Designing a minibinder against phosphoglycolate phosphatase

The target is phosphoglycolate phosphatase from Atribacterota.

Target sequence: MTRAVIFDIDGTITDTNPLLLEAIQRAYQEFTGEEKPKEYFVFTLGIPSPETVQKLGIPEDNSQDFVRRWQDLIKEAMPRARLFPGMREVLETLKEADIPMAIVTAKVRSEMSYQFDHLGLNHFFRVIICAEDAPRPKPYPDPLLLACEKLSVAPQEALFLGDSVYDITAARLAGVPFALALWGALERERVLGMHPDFVLSSPGDLLKVLRKGLRERAKALL

Starting binder: MTLEQAFKLIKKKGPKSPKFPKEFRKYMKDLGDDPDSEEYKKAYKDFMKEMEKVVKLFEKEGLDSLDKKVMKKLTPKQKEYFKMFLDLLDELLD

Predicted complex (target, then binder):
């Protein structure tokens, strides 16, 4: 039975994965001189920025300049960030029901100020877990287990809404039921092939999952 | 979601929903669907009061427990209101 909901940000709450791809693609091209298609960078969505830098092969001597330019490009793009249609209404409904909400994100805390905090959504969330808050980030279970601990719920009493392979992997390892935010998934077939517990076509479907769970339990008693 | 969470939601959003009077009427024979009528207001208030007792009974026996023993303790009216409550929740969240 679901008592609390945990969310990723990019590709789940906000339609920001395209903006993040624009930024990393341009930063990479400016820094290396190499043009790569956006698909080359999809792996960067959902991992912490230090891991992105390492996996792109940016030399350690140049990494601070690369990160600074990359952050500037993200800052230039973030005024265009928008919530997915229906998401604000879902957050409002969950808050009115006193359903505790948390964020689990691959963002480091310093990135939240220009990638999330300006959206005015922090008041919805009792718990916000950034990449450095747990010993290991997604796809490890550590951030979800920490979120459950801070929410005072067992893993099976939470529902994690996310869009990536990192999200479903972390949820499975944590024993947290996973709902796929299909509206934001860039690797849809790959995540679907991992058999999410729920597949949601729109944010409002989250509310339907929650009410169906209650009705199914109640039906067994009637 | 828990029964307590669902009750809090209906308590806050139910009176403001334009769909609630129609759904509520299915269970309250001969009741109009004008939410401003004193007849409707009284029936809704009595329904919510009985549902609060049901929620508290489930909470007393164990948080989040939808237990067969608790269901047996409900009056016939409370069982009918519990079914009605689930239908109202469906309408609110659909």
């Amino acid at each position: 039975m679901t008592r609390a909901v945990i969310f990723d940000i990019d590709g789940t709450i906000t339609d920001t994965n395209p903006l993040l791809l624009e930024a990393i693609q341009r930063a990479y091209q400016e820094f290396t001189g190499e043009e790569k298609p956006k698909e080359y960078f999809v792996f960067t969505l959902g991992i912490p920025s230090p891991e992105t830098v390492q996996k792109l092969g940016i030399p350690e001597d140049n990494s601070q300049d690369f990160v600074r330019r990359w952050q500037d490009l993200i800052k230039e793009a973030m005024p265009r960030a928008r919530l997915f249609p229906g998401m604000r209404e879902v957050l409002e409904t969950l808050k009115e029901a006193d359903i505790p909400m948390a964020i689990v994100t691959a963002k480091v805390r310093s990135e939240m100020s220009y990638q999330f905090d300006h959206l005015g959504l922090n008041h919805f969330f009792r718990v916000i877990i950034c990449a450095e808050d747990a010993p290991r980030p997604k796809p490890y279970p550590d951030p979800l287990l920490l979120a459950c601990e801070k929410l005072s719920v067992a893993p099976q009493e939470a529902l994690f809404l996310g869009d990536s392979v990192y999200d479903i992997t972390a949820a499975r390892l944590a024993g947290v039921p996973f709902a796929l935010a299909l509206w934001g998934a860039l690797e849809r077939e790959r995540v679907l092939g991992m058999h999410p517990d729920f597949v949601l076509s729109s944010p409002g479907d989250l509310l339907k999952v929650l009410r169906k769970g209650l009705r199914e339990r109640a039906k067994a008693l009637l | 979601m828990t029964l307590e969470q669902a009750f809090k939601l209906i308590k806050k959003k139910g009176p403001k929903s334009p769909k609630f009077p129609k759904e509520f009427r299915k269970y309250m024979k001969d009741l109009g669907d004008d939410p401003d009528s004193e007849e409707y207001k009284k029936a809704y208030k009595d329904f919510m009061k009985e549902m609060e007792k049901v929620v508290k009974l489930f909470e007393k026996e164990g948080l989040d427990s939808l237990d067969k023993k608790v269901m047996k303790k409900l009056t016939p009216k409370q069982k009918e209101y519990f079914k009605m409550f689930l239908d109202l929740l469906d309408e609110l969240l659909d």

All structures and binding outcomes here are computer predictions, not measurements.

1. Binder Asp67 grazes target Leu221, and binder Phe82 rests on target Ala218 and Leu222. Are valine in place of Asp67 and leucine in place of Phe82 likely to make the binder stickier? Prediction: No, likely less sticky, so the starting design remains the parent, the best design so far. Val67 meets target Arg217 and Leu221, but the smaller Leu82 loses target Ala218, which may outweigh that gain.

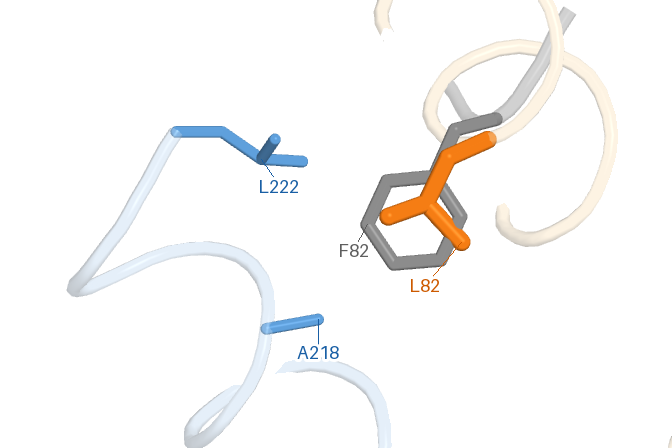
Leucine in place of Phe82 near target Ala218 and Leu222, with the old side chain gray, the new one orange and target residues blue. Here and below, any dashes link polar atoms that lie close in one sampled model; some don't hold up in repeat predictions, and the text doesn't count them.

2. Like Phe82, binder Leu86 faces the target's last helix, touching Leu214 and making a backbone hydrogen bond to Arg215. What is the effect of isoleucine in place of Phe82 and tryptophan in place of Leu86? Prediction: Very unfavourable; binding suffers greatly. Target Ala218 now touches Trp86 instead of binder residue 82, and binder Lys83 loses target Leu222. Redistributing the bulk probably spoils the fit.

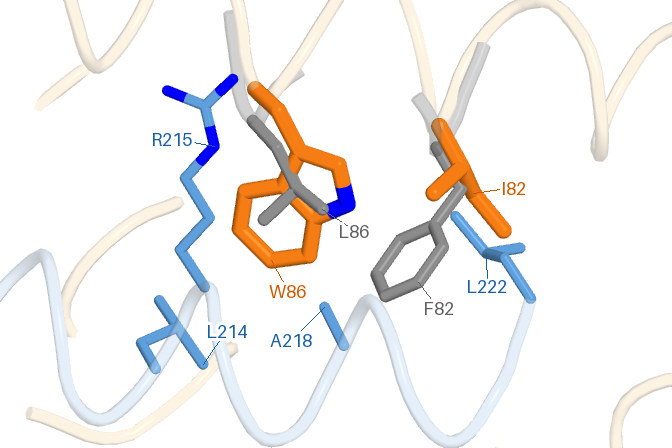
Tryptophan in place of Leu86 and isoleucine in place of Phe82, with target Leu214, Arg215, Ala218 and Leu222.

3. Binder Gln5 hydrogen-bonds to the target's Arg3 backbone and touches its Ile99, while binder Asp67 skims target Leu221. With tyrosine in place of Gln5 and valine in place of Asp67, does the binder hold on any differently? Prediction: Yes, it loses much of its hold. No reliable pose emerges, so contacts cannot explain the loss.

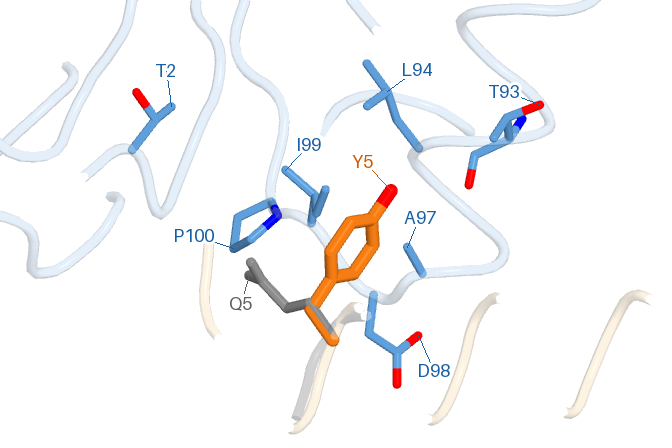
Tyrosine in place of Gln5, overlaid on the parent's pose near target Ala97, Asp98 and Ile99.

4. Binder Met1 pairs backbones with the target's Thr2 and nestles among its Ile99, Leu210 and Leu214; binder Leu66 touches target Arg217 and Ala218. Is isoleucine in place of Met1, with valine in place of Leu66, a gain or a loss? Prediction: Seemingly a large loss. Val66 adds target Leu221, but Ile1 shifts from target Thr2 and Leu214 toward Arg211, and binder Gln5 loses its hydrogen bond. A branched side chain may fit here less well than flexible methionine.

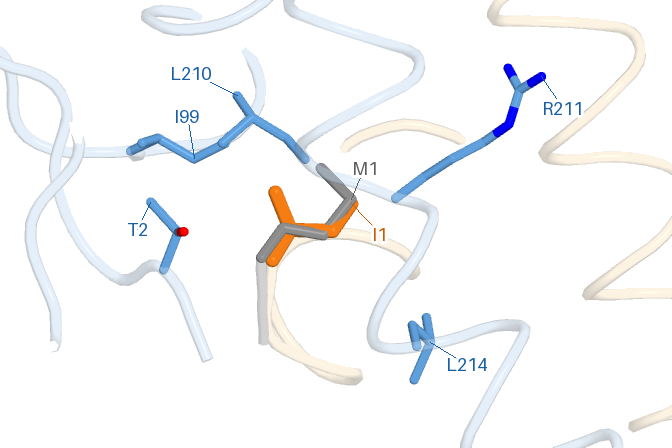
Isoleucine in place of Met1, with target Thr2, Ile99, Leu210, Arg211 and Leu214.

5. Binder Pro21 has no lasting target contact, and binder Asp67 only brushes target Leu221. Do alanine in place of Pro21 and serine in place of Asp67 favour binding or disfavour it? Prediction: They favour it, and this variant becomes the parent. The contacts are unchanged and offer no explanation. Alanine might steady the binder's second helix, or serine might suit a nonpolar neighbour better than a charged group does.

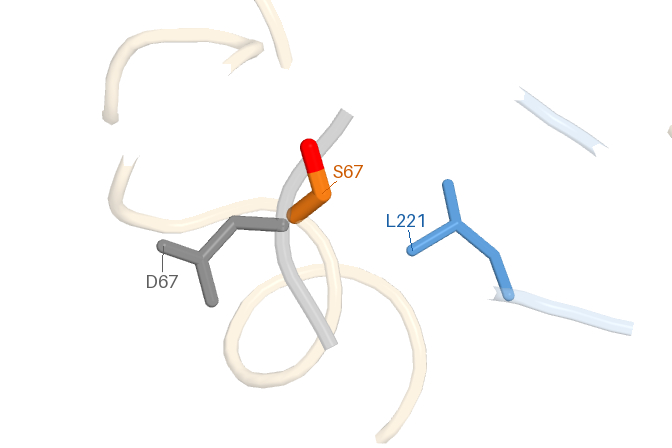
Serine in place of Asp67, beside target Leu221.

6. Binder Met1 sits among target Ile99, Leu210 and Leu214, and binder Lys12 lies against target Glu96. Are arginine in place of Met1 and isoleucine in place of Lys12 likely to make the binder stickier? Prediction: No, likely far less sticky. The pose is uncertain, but placing a charge in a hydrophobic patch and removing one near a glutamate could both hurt.

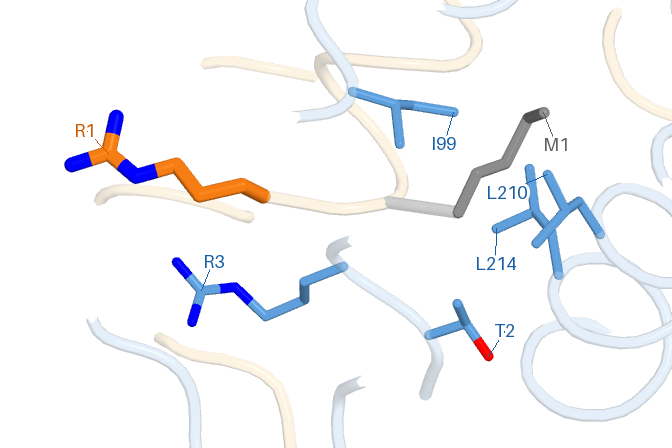
Arginine in place of Met1, overlaid on the parent's pose near target Ile99, Leu210 and Leu214.

7. Binder Met1 occupies that same patch, while binder Leu63 grazes the target's own Met1. What is the effect of leucine in place of binder Met1 and glutamate in place of Leu63? Prediction: Unfavourable; binding suffers. Leu1 keeps target Thr2, Ile99 and Leu210 and gains a backbone hydrogen bond to Arg217, but misses Leu214. Glu63 hardly reaches target Arg3. Methionine's length may matter as well as its hydrophobicity.

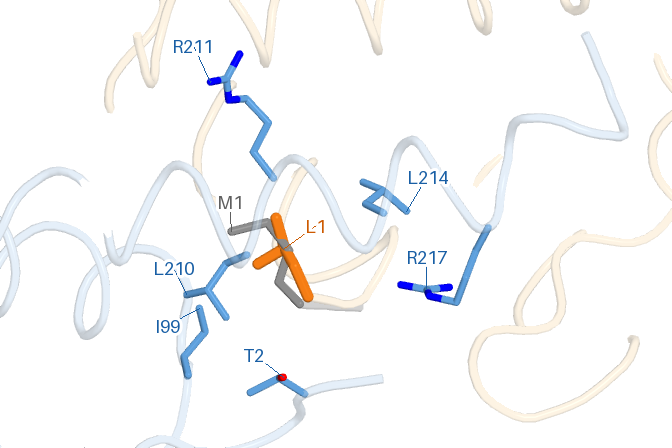
Leucine in place of binder Met1, with target Thr2, Ile99, Leu210, Leu214 and Arg217.

8. Binder Lys8 forms a salt bridge with target Asp98, and binder Lys83 leans on target Leu222. With arginine in place of Lys8 and leucine in place of Lys83, does the binder hold on any differently? Prediction: Yes, its hold weakens. Both residues keep their partners, and Arg8 adds target Ala97. Binder Leu86 loses target Ala218, a possible cause, though the contacts explain little.

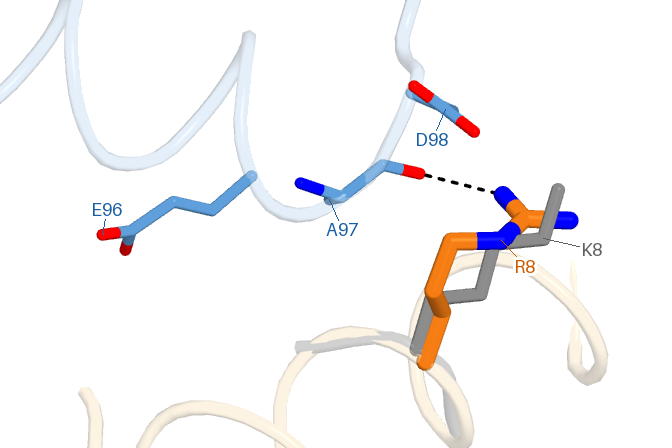
Arginine in place of Lys8, with target Glu96, Ala97 and Asp98.

9. In this parent, binder Leu63 skims target Met1, and binder Asp94 skims target Lys208 and Arg211. Is glutamine in place of Leu63, with asparagine in place of Asp94, a gain or a loss? Prediction: Seemingly neither, and the parent stays. Both new residues make only glancing contacts, probably too marginal to matter.

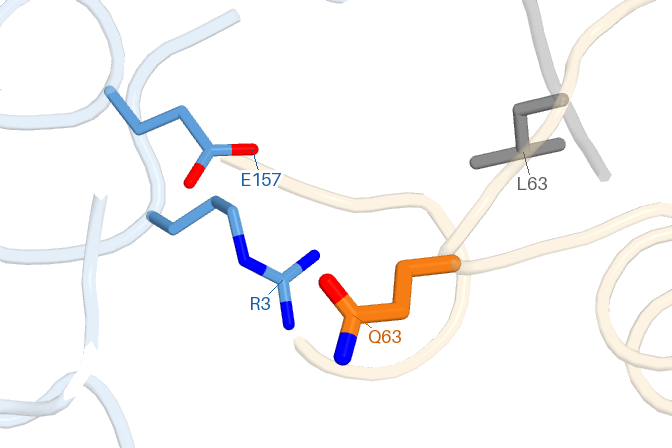
Glutamine in place of Leu63 near target Arg3 and Glu157, with the parent overlaid on the variant's pose.

10. Binder Lys13 forms a salt bridge with target Glu96, and binder Ser67 brushes target Leu221. Does isoleucine in place of both Lys13 and Ser67 favour binding or disfavour it? Prediction: It strongly disfavours it. The isoleucines lie against those same partners, but the salt bridge disappears and binder Leu89 loses target Arg211. The missing charge pair is a plausible cause, though either edit could contribute.

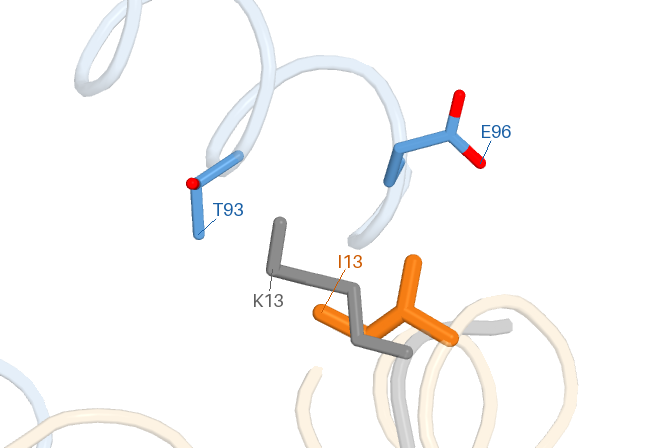
Isoleucine in place of Lys13, with target Thr93 and Glu96.

11. Binder Gln5 bonds to the target's Arg3 backbone, and binder Leu9 rests on target Thr93, Glu96 and Ala97. Are leucine in place of Gln5 and phenylalanine in place of Leu9 likely to make the binder stickier? Prediction: No, likely far less sticky. The variant cannot be placed reliably. Leucine's side chain cannot hydrogen-bond, and phenylalanine may crowd the target helix.

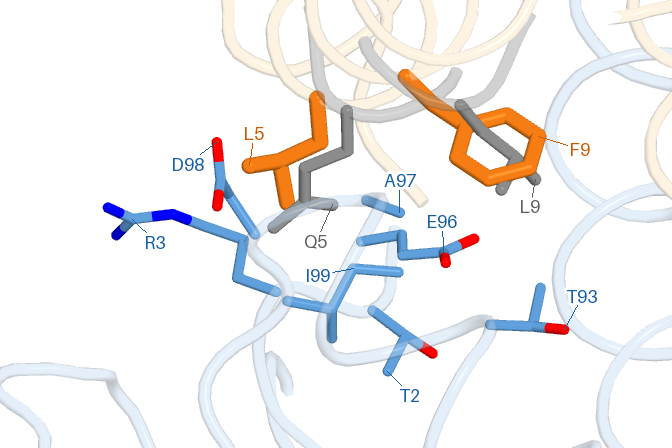
Leucine in place of Gln5 and phenylalanine in place of Leu9, with target Arg3, Thr93, Glu96 and Ile99.

12. Binder Gln5 contacts target Arg3 and Ile99, while binder Leu93 touches target Arg211. What is the effect of serine in place of Gln5 and phenylalanine in place of Leu93? Prediction: Unfavourable; binding suffers. Phe93 adds target Leu207, but Ser5 bonds to the target's Ala97 backbone instead of Arg3, and binder Met1 loses target Thr2 and Ile99. Serine may be too short to keep this end seated.

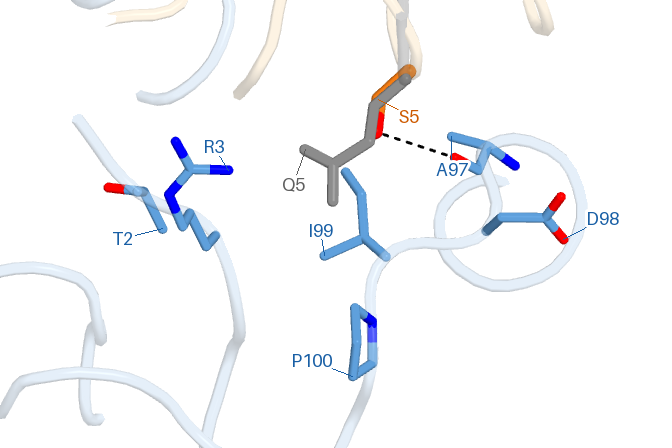
Serine in place of Gln5, with target Arg3, Ala97 and Ile99.

13. Binder Met71 touches target Leu221, and binder Leu86 covers target Leu214 and Ala218. With valine in place of Met71 and asparagine in place of Leu86, does the binder hold on any differently? Prediction: Yes, it holds less well. Val71 keeps its partner, but Asn86 scarcely reaches the helix, and binder Met1 loses target Leu214. A polar amide probably suits this nonpolar surface poorly.

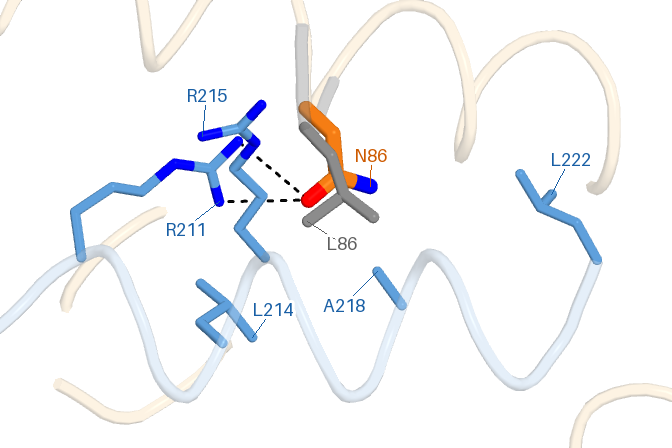
Asparagine in place of Leu86, with target Leu214, Arg215 and Ala218.

14. Binder Met1 lies among target Ile99, Leu210 and Leu214, and binder Leu93 meets target Arg211. Is glutamine in place of Met1, with methionine in place of Leu93, a gain or a loss? Prediction: Seemingly a heavy loss. There is no dependable pose to inspect, but glutamine, though close to methionine in size, may be too polar for the patch.

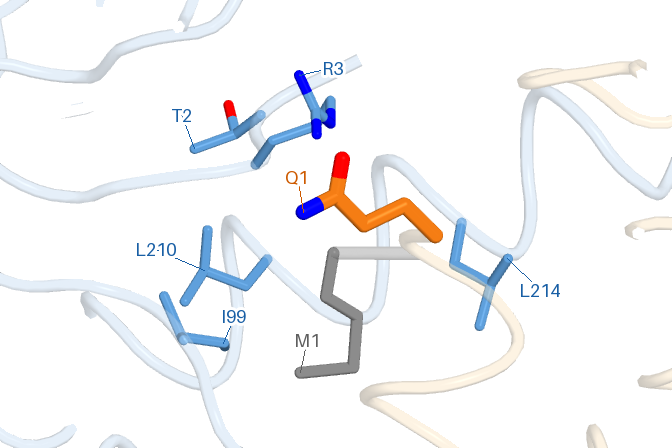
Glutamine in place of Met1, overlaid on the parent's pose near target Ile99, Leu210 and Leu214.

15. Binder Lys13 pairs with target Glu96, and binder Met71 rests on target Leu221. Do arginine in place of Lys13 and tyrosine in place of Met71 favour binding or disfavour it? Prediction: They favour it, and this variant becomes the parent. Arg13 keeps the salt bridge and adds a hydrogen bond to target Thr93. Tyr71 spans target Leu221 and Leu222, and binder Phe82 now reaches Leu221 too. Arginine's extra hydrogen-bond donors, tyrosine's broad ring or both may be responsible.

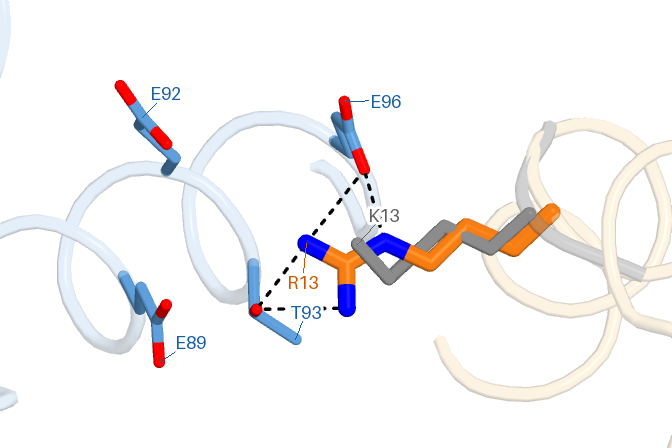
Arginine in place of Lys13, with target Glu89, Glu92, Thr93 and Glu96.

16. Binder Asp30 has no persistent target contact, and binder Leu93 touches target Arg211. Are glutamate in place of Asp30 and isoleucine in place of Leu93 likely to make the binder stickier? Prediction: No, likely unchanged, so the parent stays. Ile93 adds target Leu207 and Lys208, but both edits preserve the side-chain chemistry, and the added contacts apparently contribute little.

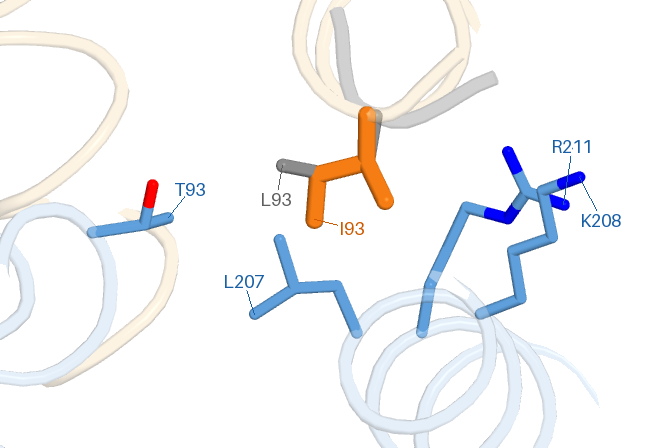
Isoleucine in place of Leu93, with target Leu207, Lys208 and Arg211.

17. Binder Lys68 lies against target Leu221, while binder Lys69 has no regular target partner. What is the effect of arginine in place of Lys68 and serine in place of Lys69? Prediction: Neutral; binding is essentially unaltered, and neither edit is kept. Ser69 stays clear, and Arg68 adds a hydrogen bond to the target's Ala220 backbone, perhaps merely replacing one with water.

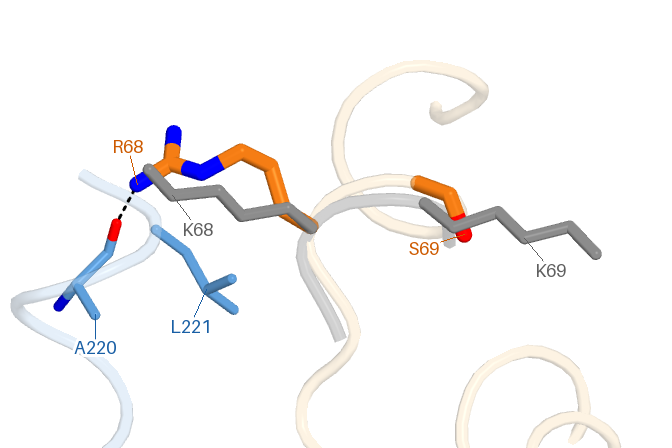
Arginine in place of Lys68 and serine in place of Lys69, with target Ala220 and Leu221.

18. Binder Tyr71 covers target Leu221 and Leu222, and binder Asp90 forms salt bridges with target Arg211 and Arg215. With leucine in place of Tyr71 and tyrosine in place of Asp90, does the binder hold on any differently? Prediction: Yes, its grip loosens. Tyr90 touches both arginines but cannot pair with their charges. Leu71 keeps both leucines, yet binder Phe58 and Phe82 lose target Leu221. Either loss could explain the result.

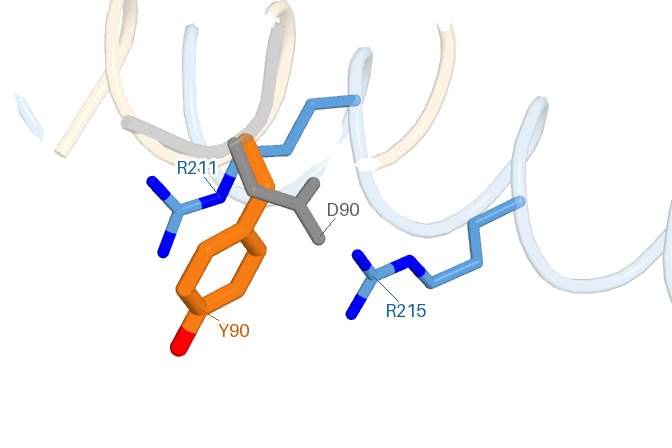
Tyrosine in place of Asp90, with target Arg211 and Arg215.

The best predicted design is variant 15, carrying alanine in place of Pro21, serine in place of Asp67, arginine in place of Lys13 and tyrosine in place of Met71.

Final binder: MTLEQAFKLIKKRGPKSPKFAKEFRKYMKDLGDDPDSEEYKKAYKDFMKEMEKVVKLFEKEGLDSLSKKVYKKLTPKQKEYFKMFLDLLDELLD

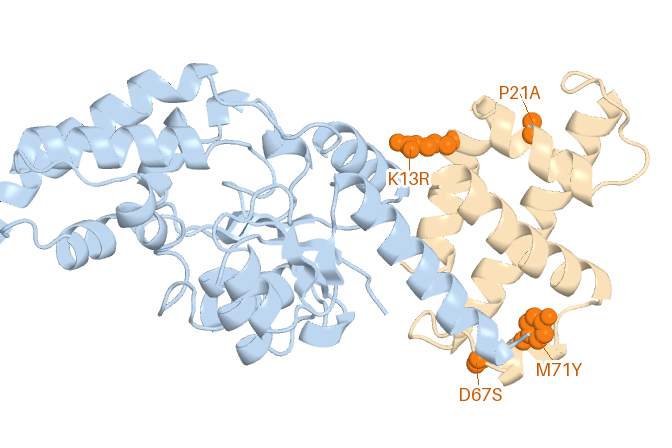
The final complex, with the target pale blue, the binder pale orange and side chains that differ from the start as orange spheres.

Because every variant pairs two edits, preferences at single positions are inferences. At the binder's start, the predictions favour flexible, nonpolar Met1 against target Ile99, Leu210 and Leu214, and a long hydrogen-bonding Gln5 reaching the target's Arg3 backbone. They favour binder Leu9 flanked by positive residues at 8, 12 and 13, facing target Asp98 and Glu96.

Along the target's last helix, they favour aromatic binder residues at 71 and 82 over target Leu221 and Leu222, binder Leu86 on target Leu214 and Ala218, and binder Asp87 and Asp90 opposite target Arg215 and Arg211. Conservative edits at binder positions 68, 93 and 94 appear tolerated. The predictions argue against replacing binder Met1 or Gln5, removing the charge at 13 or 90, shrinking Phe82, putting a bulky or polar residue at 86, or choosing a branched hydrophobic residue over serine at 67.